The target is a polysaccharide lyase from Marinobacter.

Target sequence: MNSRATLAALGLTGMVVSLPSQAVEMRFTGTAKADDGAVIYTERHRVTGRCEGGQFRPLDHDVAYLRSDSDHPFATKDLSYDSSVIRPTVDFAQPDFNERLEIRYPQPQQLTIRWNTPGPGDDTENFSVPFTDRTVVDAGFDNFVRQNWEAVLSGQSIEFRFLGPTRGEHYAFVLEAVENREIEAEHVLQIRPTGMVLRFLVDPIVLGYNENGALTDYLGLTNIRKNPDENYSAHIRYSVETYPDCELTP

Starting minibinder sequence: NFGLDDQDESEQKIYNELHVFYAQAQAELLADPPKYGDLSDEEFDAEAMKVMRAQAKIKIQREFFKGN

Structure prediction before any mutation:
Amino acid sequence: MNSRATLAALGLTGMVVSLPSQAVEMRFTGTAKADDGAVIYTERHRVTGRCEGGQFRPLDHDVAYLRSDSDHPFATKDLSYDSSVIRPTVDFAQPDFNERLEIRYPQPQQLTIRWNTPGPGDDTENFSVPFTDRTVVDAGFDNFVRQNWEAVLSGQSIEFRFLGPTRGEHYAFVLEAVENREIEAEHVLQIRPTGMVLRFLVDPIVLGYNENGALTDYLGLTNIRKNPDENYSAHIRYSVETYPDCELTP
Amino acid sequence: NFGLDDQDESEQKIYNELHVFYAQAQAELLADPPKYGDLSDEEFDAEAMKVMRAQAKIKIQREFFKGN
């Protein structure tokens, strides 16, 4: 005898569960400068993802690297965060040095690296690397900072493993707050090796973040090769062109 | 060096590479007697360690950040 209770209850429940997540986007640019203030290159970043519980969850990320005199990228990087925001897949290319780098996750706790080494030959190095939940890869460092936002800003030191992709190993690092006169940012942080040997061979990367949790500064050795043997060191300043319609930080 | 944590295999690999860099640094010093031939044994060892660290830093650091 009365069908209204059954239909009304099912109708209301079904509408809430069925709503799809909308794709959202973050766009930002970086300007890399040498110590003498000369612009070396710029970076154009596009991150697409979803808002989950009011927080941005990145899914795909592409980067174009540009010289000041060309609209054609001299290097590119493509990342996917489908499985992990701190361990993306990576496809990097810098054709002027014949360099390519590919990182993949064929098994749950094993990654692979294929590195076409710089130079005139067809030399390729391949690595198979076991990893842990604390292992951070490539641009995943940026998402790792935001995962640990409250802790690191409160003065905690956050231990992690950072992949050296051309070495086929990951190493002990720390994320921590720091003071640096070269960075004008709301929050100044660094990542640095903590191992007994690597700590004396690899300089810190100093990072600046704004109050919204967007990266504004990267100070240190970059991923862009300047000659067959060396990468650029730079101060890269970032400017957000488009924020996602949800929060970057927890 | 002897102060390494045995639990970190990645650090042990870097440590083992330093012996190669040290041998290369010694060879460089020995190949330039006008510049280095007057060093005492202690001065030679100190200079070789300095050259080793500089070369290891350049090579290790450049190889480390290719994918950032």
């Amino acid at each position: 005898m009365n069908s209204r209770a059954t239909l009304a209850a099912l109708g209301l429940t079904g509408m809430v569960v069925s709503l799809p997540s909308q794709a959202v986007e973050m766009r930002f640019t970086g300007t890399a400068k040498a110590d003498d203030g000369a612009v070396i290159y710029t970076e154009r970043h596009r991150v697409t993802g979803r808002c989950e519980g009011g927080q941005f969850r990145p899914l795909d990320h592409d980067v174009a690297y540009l010289r000041s005199d060309s609209d054609h990228p001299f290097a590119t990087k493509d990342l996917s965060y489908d499985s992990s925001v701190i361990r993306p897949t990576v496809d990097f290319a810098q054709p002027d040095f014949n360099e390519r780098l590919e990182i993949r996750y064929p098994q749950p706790q094993q990654l692979t690296i294929r590195w076409n080494t710089p130079g005139p030959g067809d030399d390729t190095e391949n690595f198979s690397v076991p990893f842990t939940d604390r292992t951070v890869v490539d641009a995943g460092f940026d998402n790792f900072v935001r995962q640990n936002w409250e802790a690191v800003l409160s003065g905690q030191s956050i231990e992690f493993r950072f992949l050296g992709p051309t070495r086929g190993e990951h190493y002990a690092f720390v994320l921590e707050a720091v003071e640096n006169r070269e960075i004008e940012a709301e929050h100044v942080l660094q990542i640095r090796p903590t191992g007994m040997v690597l700590r004396f061979l690899v300089d810190p990367i100093v990072l600046g973040y704004n109050e919204n949790g967007a990266l504004t500064d990267y100070l240190g050795l970059t991923n862009i090769r300047k000659n067959p043997d060396e990468n650029y060191s730079a101060h890269i300043r970032y400017s957000v062109e488009t924020y996602p319609d949800c929060e970057l930080t927890p | 060096n002897f102060g390494l944590d045995d639990q970190d295999e990645s650090e042990q690999k870097i440590y083992n590479e330093l012996h190669v860099f040290y041998a290369q640094a010694q060879a460089e010093l020995l190949a330039d007697p006008p510049k280095y031939g007057d060093l005492s044994d202690e001065e030679f060892d100190a200079e070789a360690m300095k050259v080793m660290r500089a070369q290891a830093k350049i090579k290790i650091q450049r190889e480390f950040f290719k994918g950032n």

All structures and binding changes described here were computed, and none was checked by measurement.

## Positions 14 and 56

The first design put phenylalanine in place of Ile14 and lysine in place of Ala56. Ile14, on the binder's first helix, had rested against target Tyr171, Val197 and Leu198, and Ala56, on the second, against target Leu201. The pair was predicted to weaken binding and was dropped. Phe14 traded target Val197 for Arg167, while Lys56 found no steady partner. Either loss of hydrophobic packing could have been responsible.

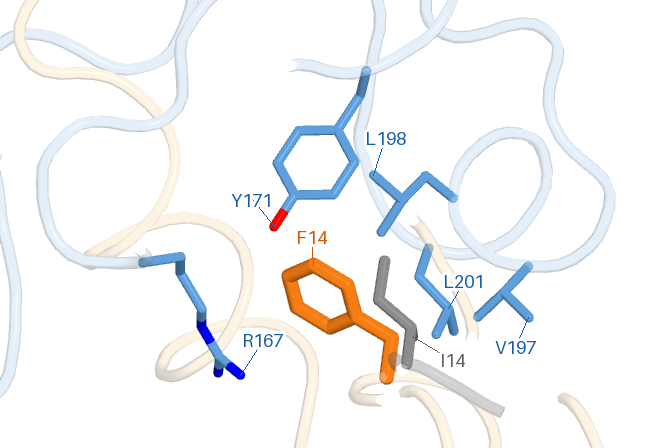
Phenylalanine (orange) in place of binder Ile14 (gray), with target Arg167, Tyr171, Val197 and Leu198 in blue. In every panel, a dashed line is a polar contact in that particular model; the text goes by what most predictions agree on, which may be fewer bonds.

## Positions 10 and 11

Next came tyrosine in place of Ser10 and methionine in place of Glu11. Ser10 had hydrogen-bonded to target Glu169 and the His170 backbone, and Glu11 to the target backbone at Val197 and Leu198. Predicted affinity fell sharply, leaving the start as the running best. The binder could not be placed reliably, but tyrosine may have been too bulky, and methionine could not reproduce a carboxylate's hydrogen bonds.

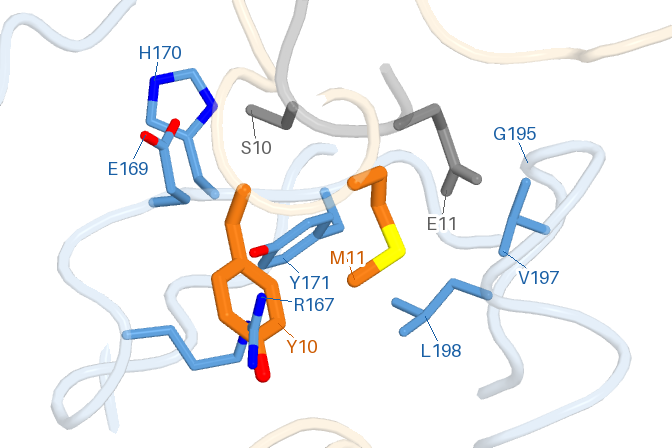
Tyrosine and methionine in place of binder Ser10 and Glu11, laid onto the earlier pose beside target Glu169, His170, Val197 and Leu198.

## Position 67

With lysine in place of Gly67, a tail residue that had grazed target Lys77, Asp138 and Pro165, predicted affinity stayed about level. The lysine reached target Phe92, Leu101 and Pro165 and formed a salt bridge with Glu99, a gain perhaps offset by the target's nearby Arg225. The swap was not kept.

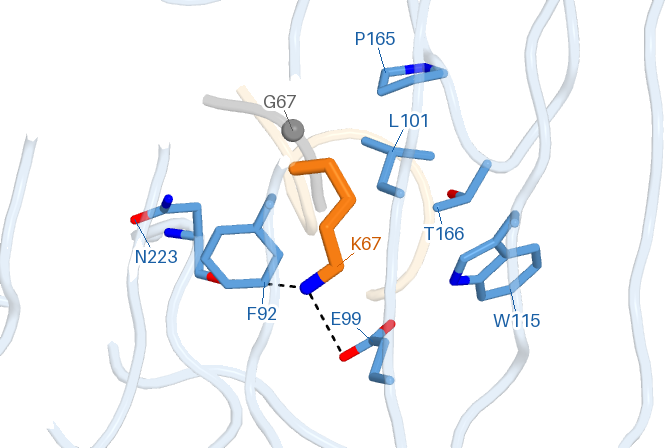
Lysine in place of binder Gly67, with target Phe92, Glu99, Leu101 and Pro165.

## Position 14

This design had glutamate in place of Ile14, which had touched target Tyr171, Val197 and Leu198. The swap was predicted to be harmless, though it was not adopted. Glu14 lost target Val197 but gained a salt bridge to Arg167 and a hydrogen bond to Tyr171. These plausibly compensated for the lost packing and for hydrogen bonds that binder Ser10 gave up.

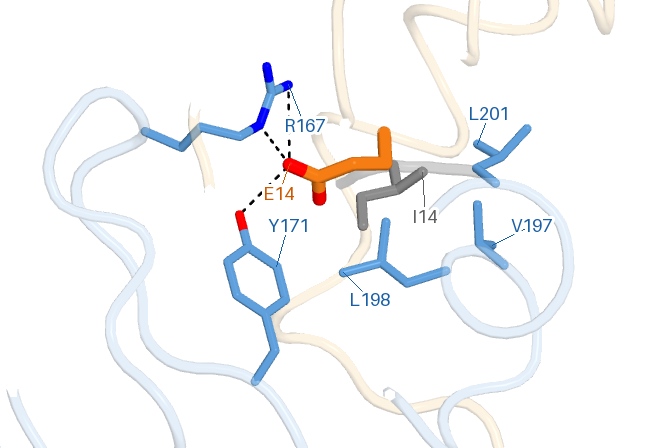
Glutamate in place of binder Ile14, with target Arg167, Tyr171, Val197 and Leu198.

## Positions 4 and 60

Methionine went in place of Leu4, which had no stable contact, and glutamate in place of Ile60, which had leaned on target Leu201. The modelled interface was about as good as before, and the running best stood. Met4 reached target Val197, while Glu60 paired with target Arg167 and lay along Leu198, Leu201 and Val202. Binder Lys13 lost its salt bridge to target Glu169, so gains and losses may have cancelled.

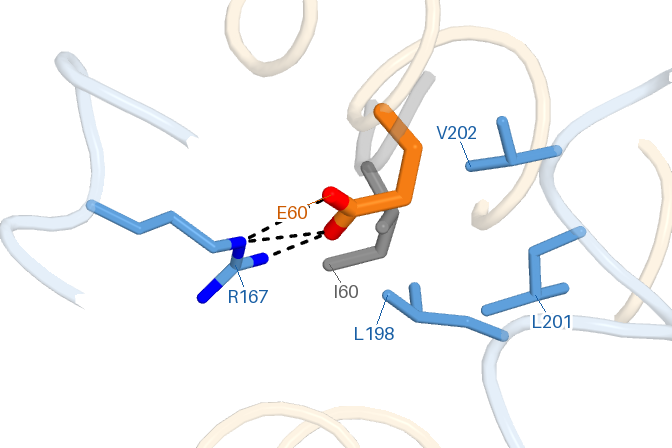
Glutamate in place of binder Ile60, with target Arg167, Leu198, Leu201 and Val202.

## Positions 57 and 64

The next design carried phenylalanine in place of Lys57 and histidine in place of Phe64. Lys57 had touched target Leu201 and paired with Asp203; Phe64 had sat against target Gly164, Tyr171, Phe173 and Leu198. It was predicted to bind more weakly and was set aside. The binder shifted, with His64 now near target Phe92 and Glu99, and Phe57 merely brushing Leu201. The lost salt bridge and the displaced hydrophobic contacts were both plausible causes.

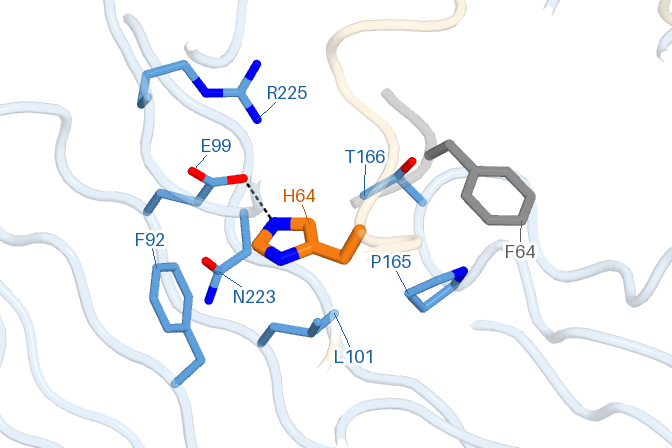
Histidine in place of binder Phe64, with the old binder laid onto the new pose near target Phe92, Glu99, Leu101 and Pro165.

## Positions 5 and 64

Here the swaps were isoleucine in place of Asp5, which had no steady partner, and valine in place of Phe64, the ring against target Gly164, Tyr171, Phe173 and Leu198. Predicted affinity rose, and this became the running best. Val64 kept those contacts except Gly164, Ile5 stayed unengaged, and binder Arg62 picked up target Asn231. A smaller hydrophobe may have seated the helix better, although neither swap was tested alone.

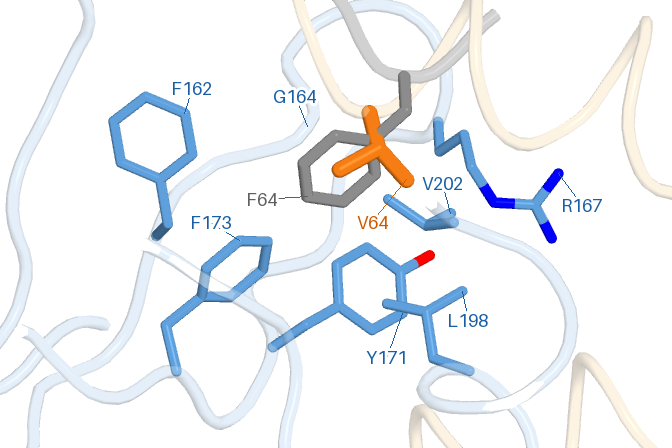
Valine in place of binder Phe64, with target Gly164, Tyr171, Phe173 and Leu198.

## Position 57

Valine in place of Lys57, the partner of target Leu201 and Asp203, was predicted to be harmful and was not kept. Val57 still touched Leu201 but could not pair with Asp203. This single swap pointed to the salt bridge as the lysine's main contribution, consistent with the earlier phenylalanine design.

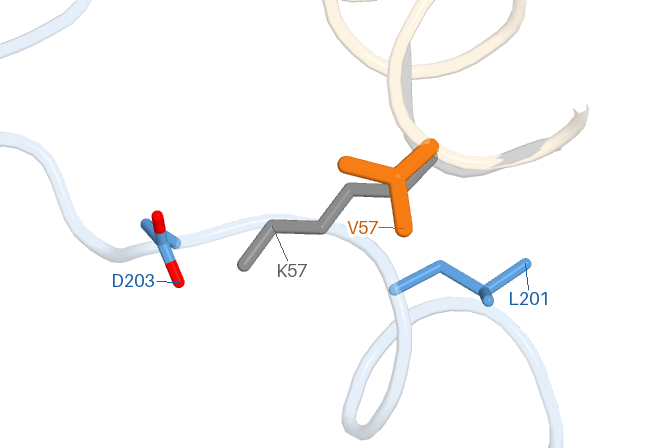
Valine in place of binder Lys57, with target Leu201 and Asp203.

## Position 66

Glycine went in place of Lys66, which in the running best touched target Phe92, Pro165 and Thr166, paired with Glu99 and sat near Arg225. Predicted binding hardly changed, and the lysine stayed. Gly66 made a backbone hydrogen bond to target Asn231. That bond, with relief from repulsion by Arg225, may have balanced the missing side chain.

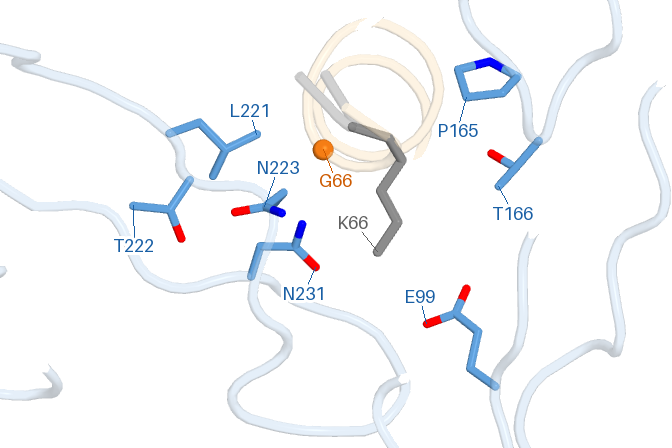
Glycine in place of binder Lys66, with target Glu99, Pro165, Thr166 and Asn231.

## Positions 17 and 61

This design combined isoleucine in place of Glu17 with histidine in place of Gln61. Glu17 had formed a salt bridge with target Arg167; Gln61 had touched target Val202, Asp203 and Leu221, hydrogen-bonding to the Asp203 backbone. The modelled interface deteriorated, and both swaps were dropped. His61 preserved the glutamine's contacts, whereas Ile17 scarcely reached Arg167, making the lost charge pair the likelier cause.

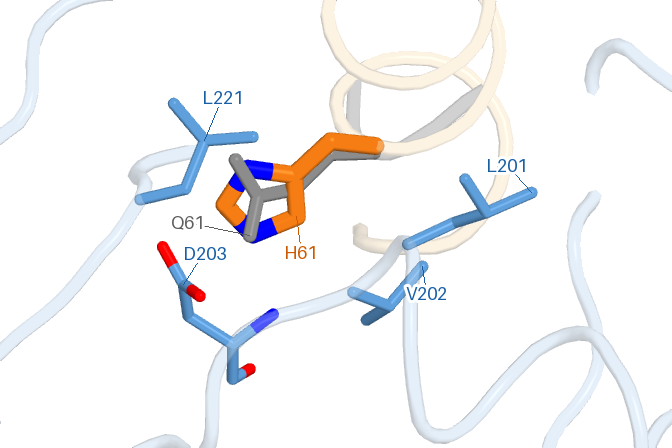
Histidine in place of binder Gln61, with target Val202, Asp203 and Leu221.

## Positions 11 and 14

Isoleucine in place of Glu11 came with alanine in place of Ile14. The glutamate had hydrogen-bonded to the target backbone at Val197 and Leu198, while Ile14 covered those residues and Tyr171. Together the swaps were predicted to weaken binding severely, and neither was kept. No trustworthy pose emerged. Conceivably the first helix lost its polar anchor and its packing at once; the other design lacking Glu11 had fared similarly.

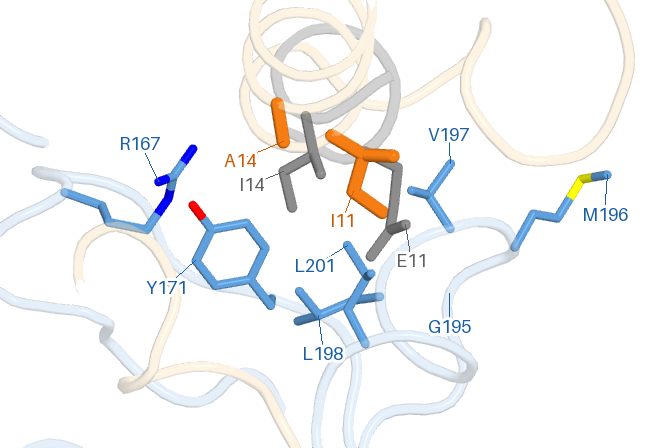
Isoleucine and alanine in place of binder Glu11 and Ile14, laid onto the earlier pose beside target Tyr171, Val197 and Leu198.

## Positions 8 and 67

Tyrosine went in place of both Asp8, which had paired with target Arg161, and Gly67, which had skimmed target Lys77 and Asp138. Predicted affinity fell, so the running best was unchanged. Tyr8 lay on target Val197, and Tyr67 on target Asp138, Phe141, Phe162 and Tyr218. The added packing apparently did not repay the loss of the salt bridge and of binder Ser10's hydrogen bonds.

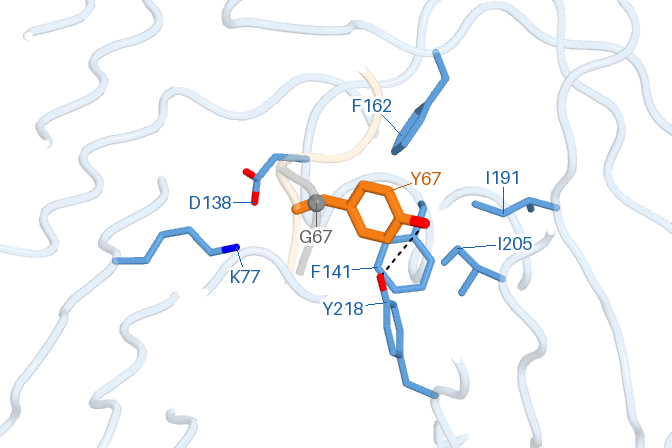
Tyrosine in place of binder Gly67, with target Asp138, Phe141, Phe162 and Tyr218.

## Position 14 in another background

Glutamate in place of Ile14, still the neighbour of target Tyr171, Val197 and Leu198, was now tried with binder Ile5 and Val64 present. This time it was predicted to be harmful, and isoleucine stayed. Glu14 again bonded to target Arg167 and Tyr171 while losing Val197. Such similar contacts did not explain the different outcome, but tolerance of this swap seemed to depend on the rest of the binder.

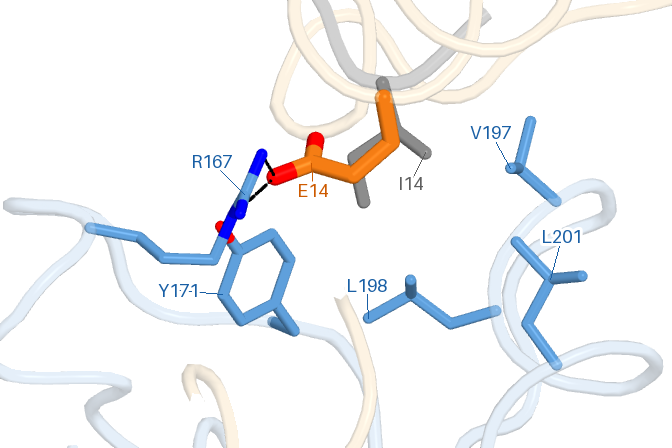
Glutamate in place of binder Ile14, beside target Arg167, Tyr171, Val197 and Leu198.

## Position 65

The next design had leucine in place of Phe65, which had nestled among target Phe162, Phe173, Val202, Ile205 and Leu221. It was predicted to bind more tightly and became the running best. Leu65 kept all but Phe162, while binder Ile60 gained target Leu201 and binder Arg62 gained target Glu230. The smaller side chain probably let the second helix settle more comfortably.

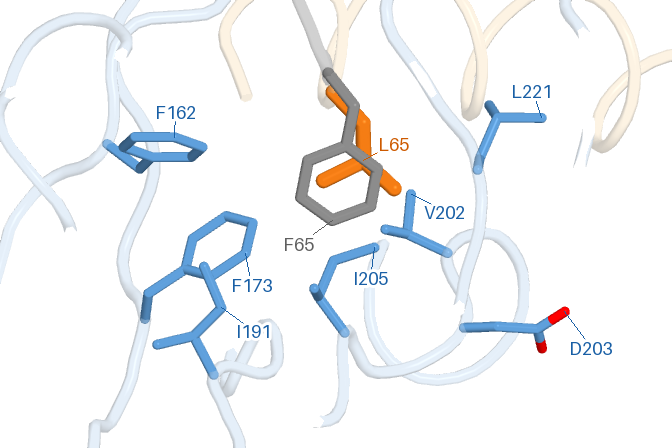
Leucine in place of binder Phe65, with target Phe162, Phe173, Val202, Ile205 and Leu221.

## Positions 6 and 62

Proline in place of Asp6 accompanied lysine in place of Arg62. Asp6 had no lasting contact; Arg62 had lain along target Asp229, Glu230 and Asn231, close to Arg225. The modelled interface improved greatly, and both swaps were carried forward.

Pro6 met target Val197, and its loop engaged too: binder Leu4 reached target Met196 and Phe200, and binder Gln7 hydrogen-bonded to target Thr194. Lys62 kept a hydrogen bond to the target's Asp229 backbone without approaching Arg225. Proline may have stiffened the loop and lysine eased repulsion, but their shares could not be separated.

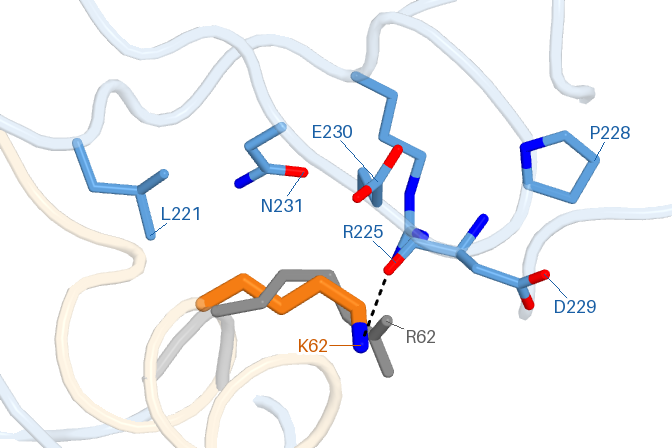
Lysine in place of binder Arg62, with target Arg225, Asp229, Glu230 and Asn231.

## Position 68

Leucine in place of the terminal Asn68, which had hydrogen-bonded to target Tyr218, was predicted to be neutral and was not adopted. Leu68 touched target Phe141, Phe162, Ile191 and Tyr218, apparently an even trade of a hydrogen bond for hydrophobic packing.

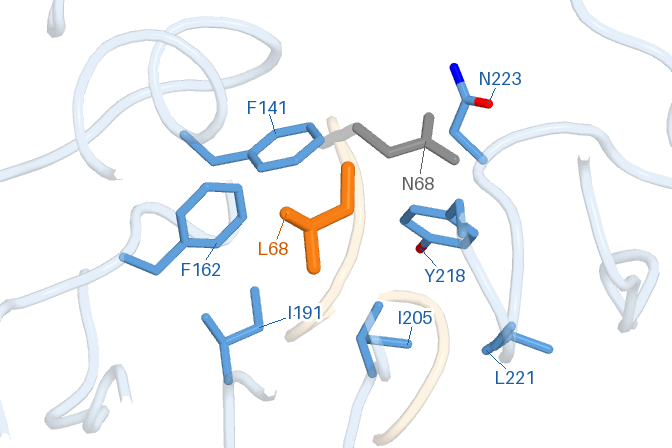
Leucine in place of binder Asn68, with target Phe141, Phe162, Ile191 and Tyr218.

## Positions 6 and 63

This design put phenylalanine in place of Pro6, which had rested on target Val197, and glutamine in place of Glu63, which had formed a salt bridge with target Arg167. Predicted affinity fell steeply, and neither swap was kept. Gln63 still hydrogen-bonded to Arg167 but lacked the charge. Phe6 found no stable partner, and binder Leu4 and Gln7 lost their recently gained contacts. That fitted a role for proline in organizing the loop, though the missing salt bridge could also have mattered.

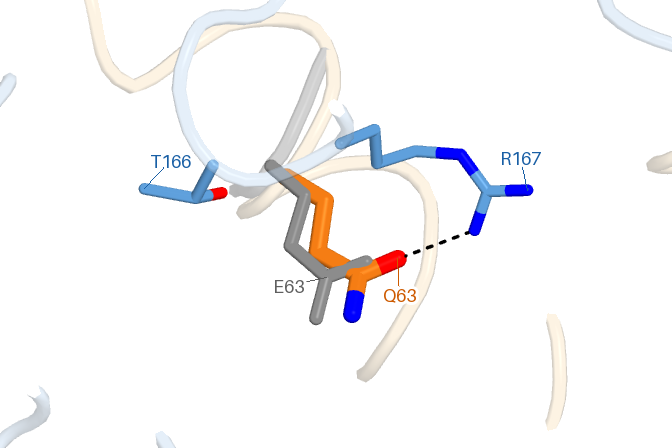
Glutamine in place of binder Glu63, with target Thr166 and Arg167.

## The overall best and what the target favored

The best design had isoleucine in place of Asp5, proline in place of Asp6, lysine in place of Arg62, valine in place of Phe64 and leucine in place of Phe65. Its interface was modelled with confidence, and it was predicted to bind far more tightly than the start.

Final sequence: NFGLIPQDESEQKIYNELHVFYAQAQAELLADPPKYGDLSDEEFDAEAMKVMRAQAKIKIQKEVLKGN

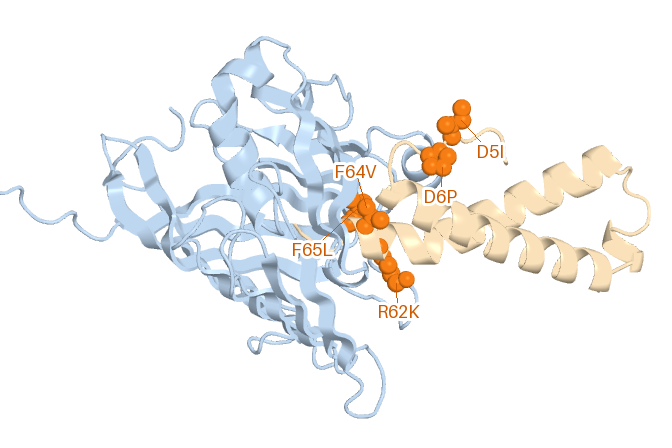
The final complex, with the target pale blue, the binder pale orange and side chains differing from the start as orange spheres.

The predictions favored aliphatic side chains over the target's hydrophobic centre: binder Ile14 on target Tyr171, Val197 and Leu198, binder Ile60 on target Leu201, and binder Val64 and Leu65 around target Phe173 and Val202. They also favored an engaged amino-terminal loop, with binder Pro6 and Leu4 beside target Val197. Among the retained swaps, only Leu65 was tested alone.

Around that centre, the favored designs kept binder Glu11 bonded to the target backbone, a small serine at position 10, and complementary charges: binder Lys57 for target Asp203, binder Asp8 for target Arg161, and binder Glu17 and Glu63 for target Arg167. The predictions argued against removing these charges, most directly for Lys57, since the others changed only in paired swaps. Extra contacts from binder positions 67 and 68 brought no predicted gain, and every design that introduced an aromatic ring was predicted to bind more weakly, though always with a second swap present.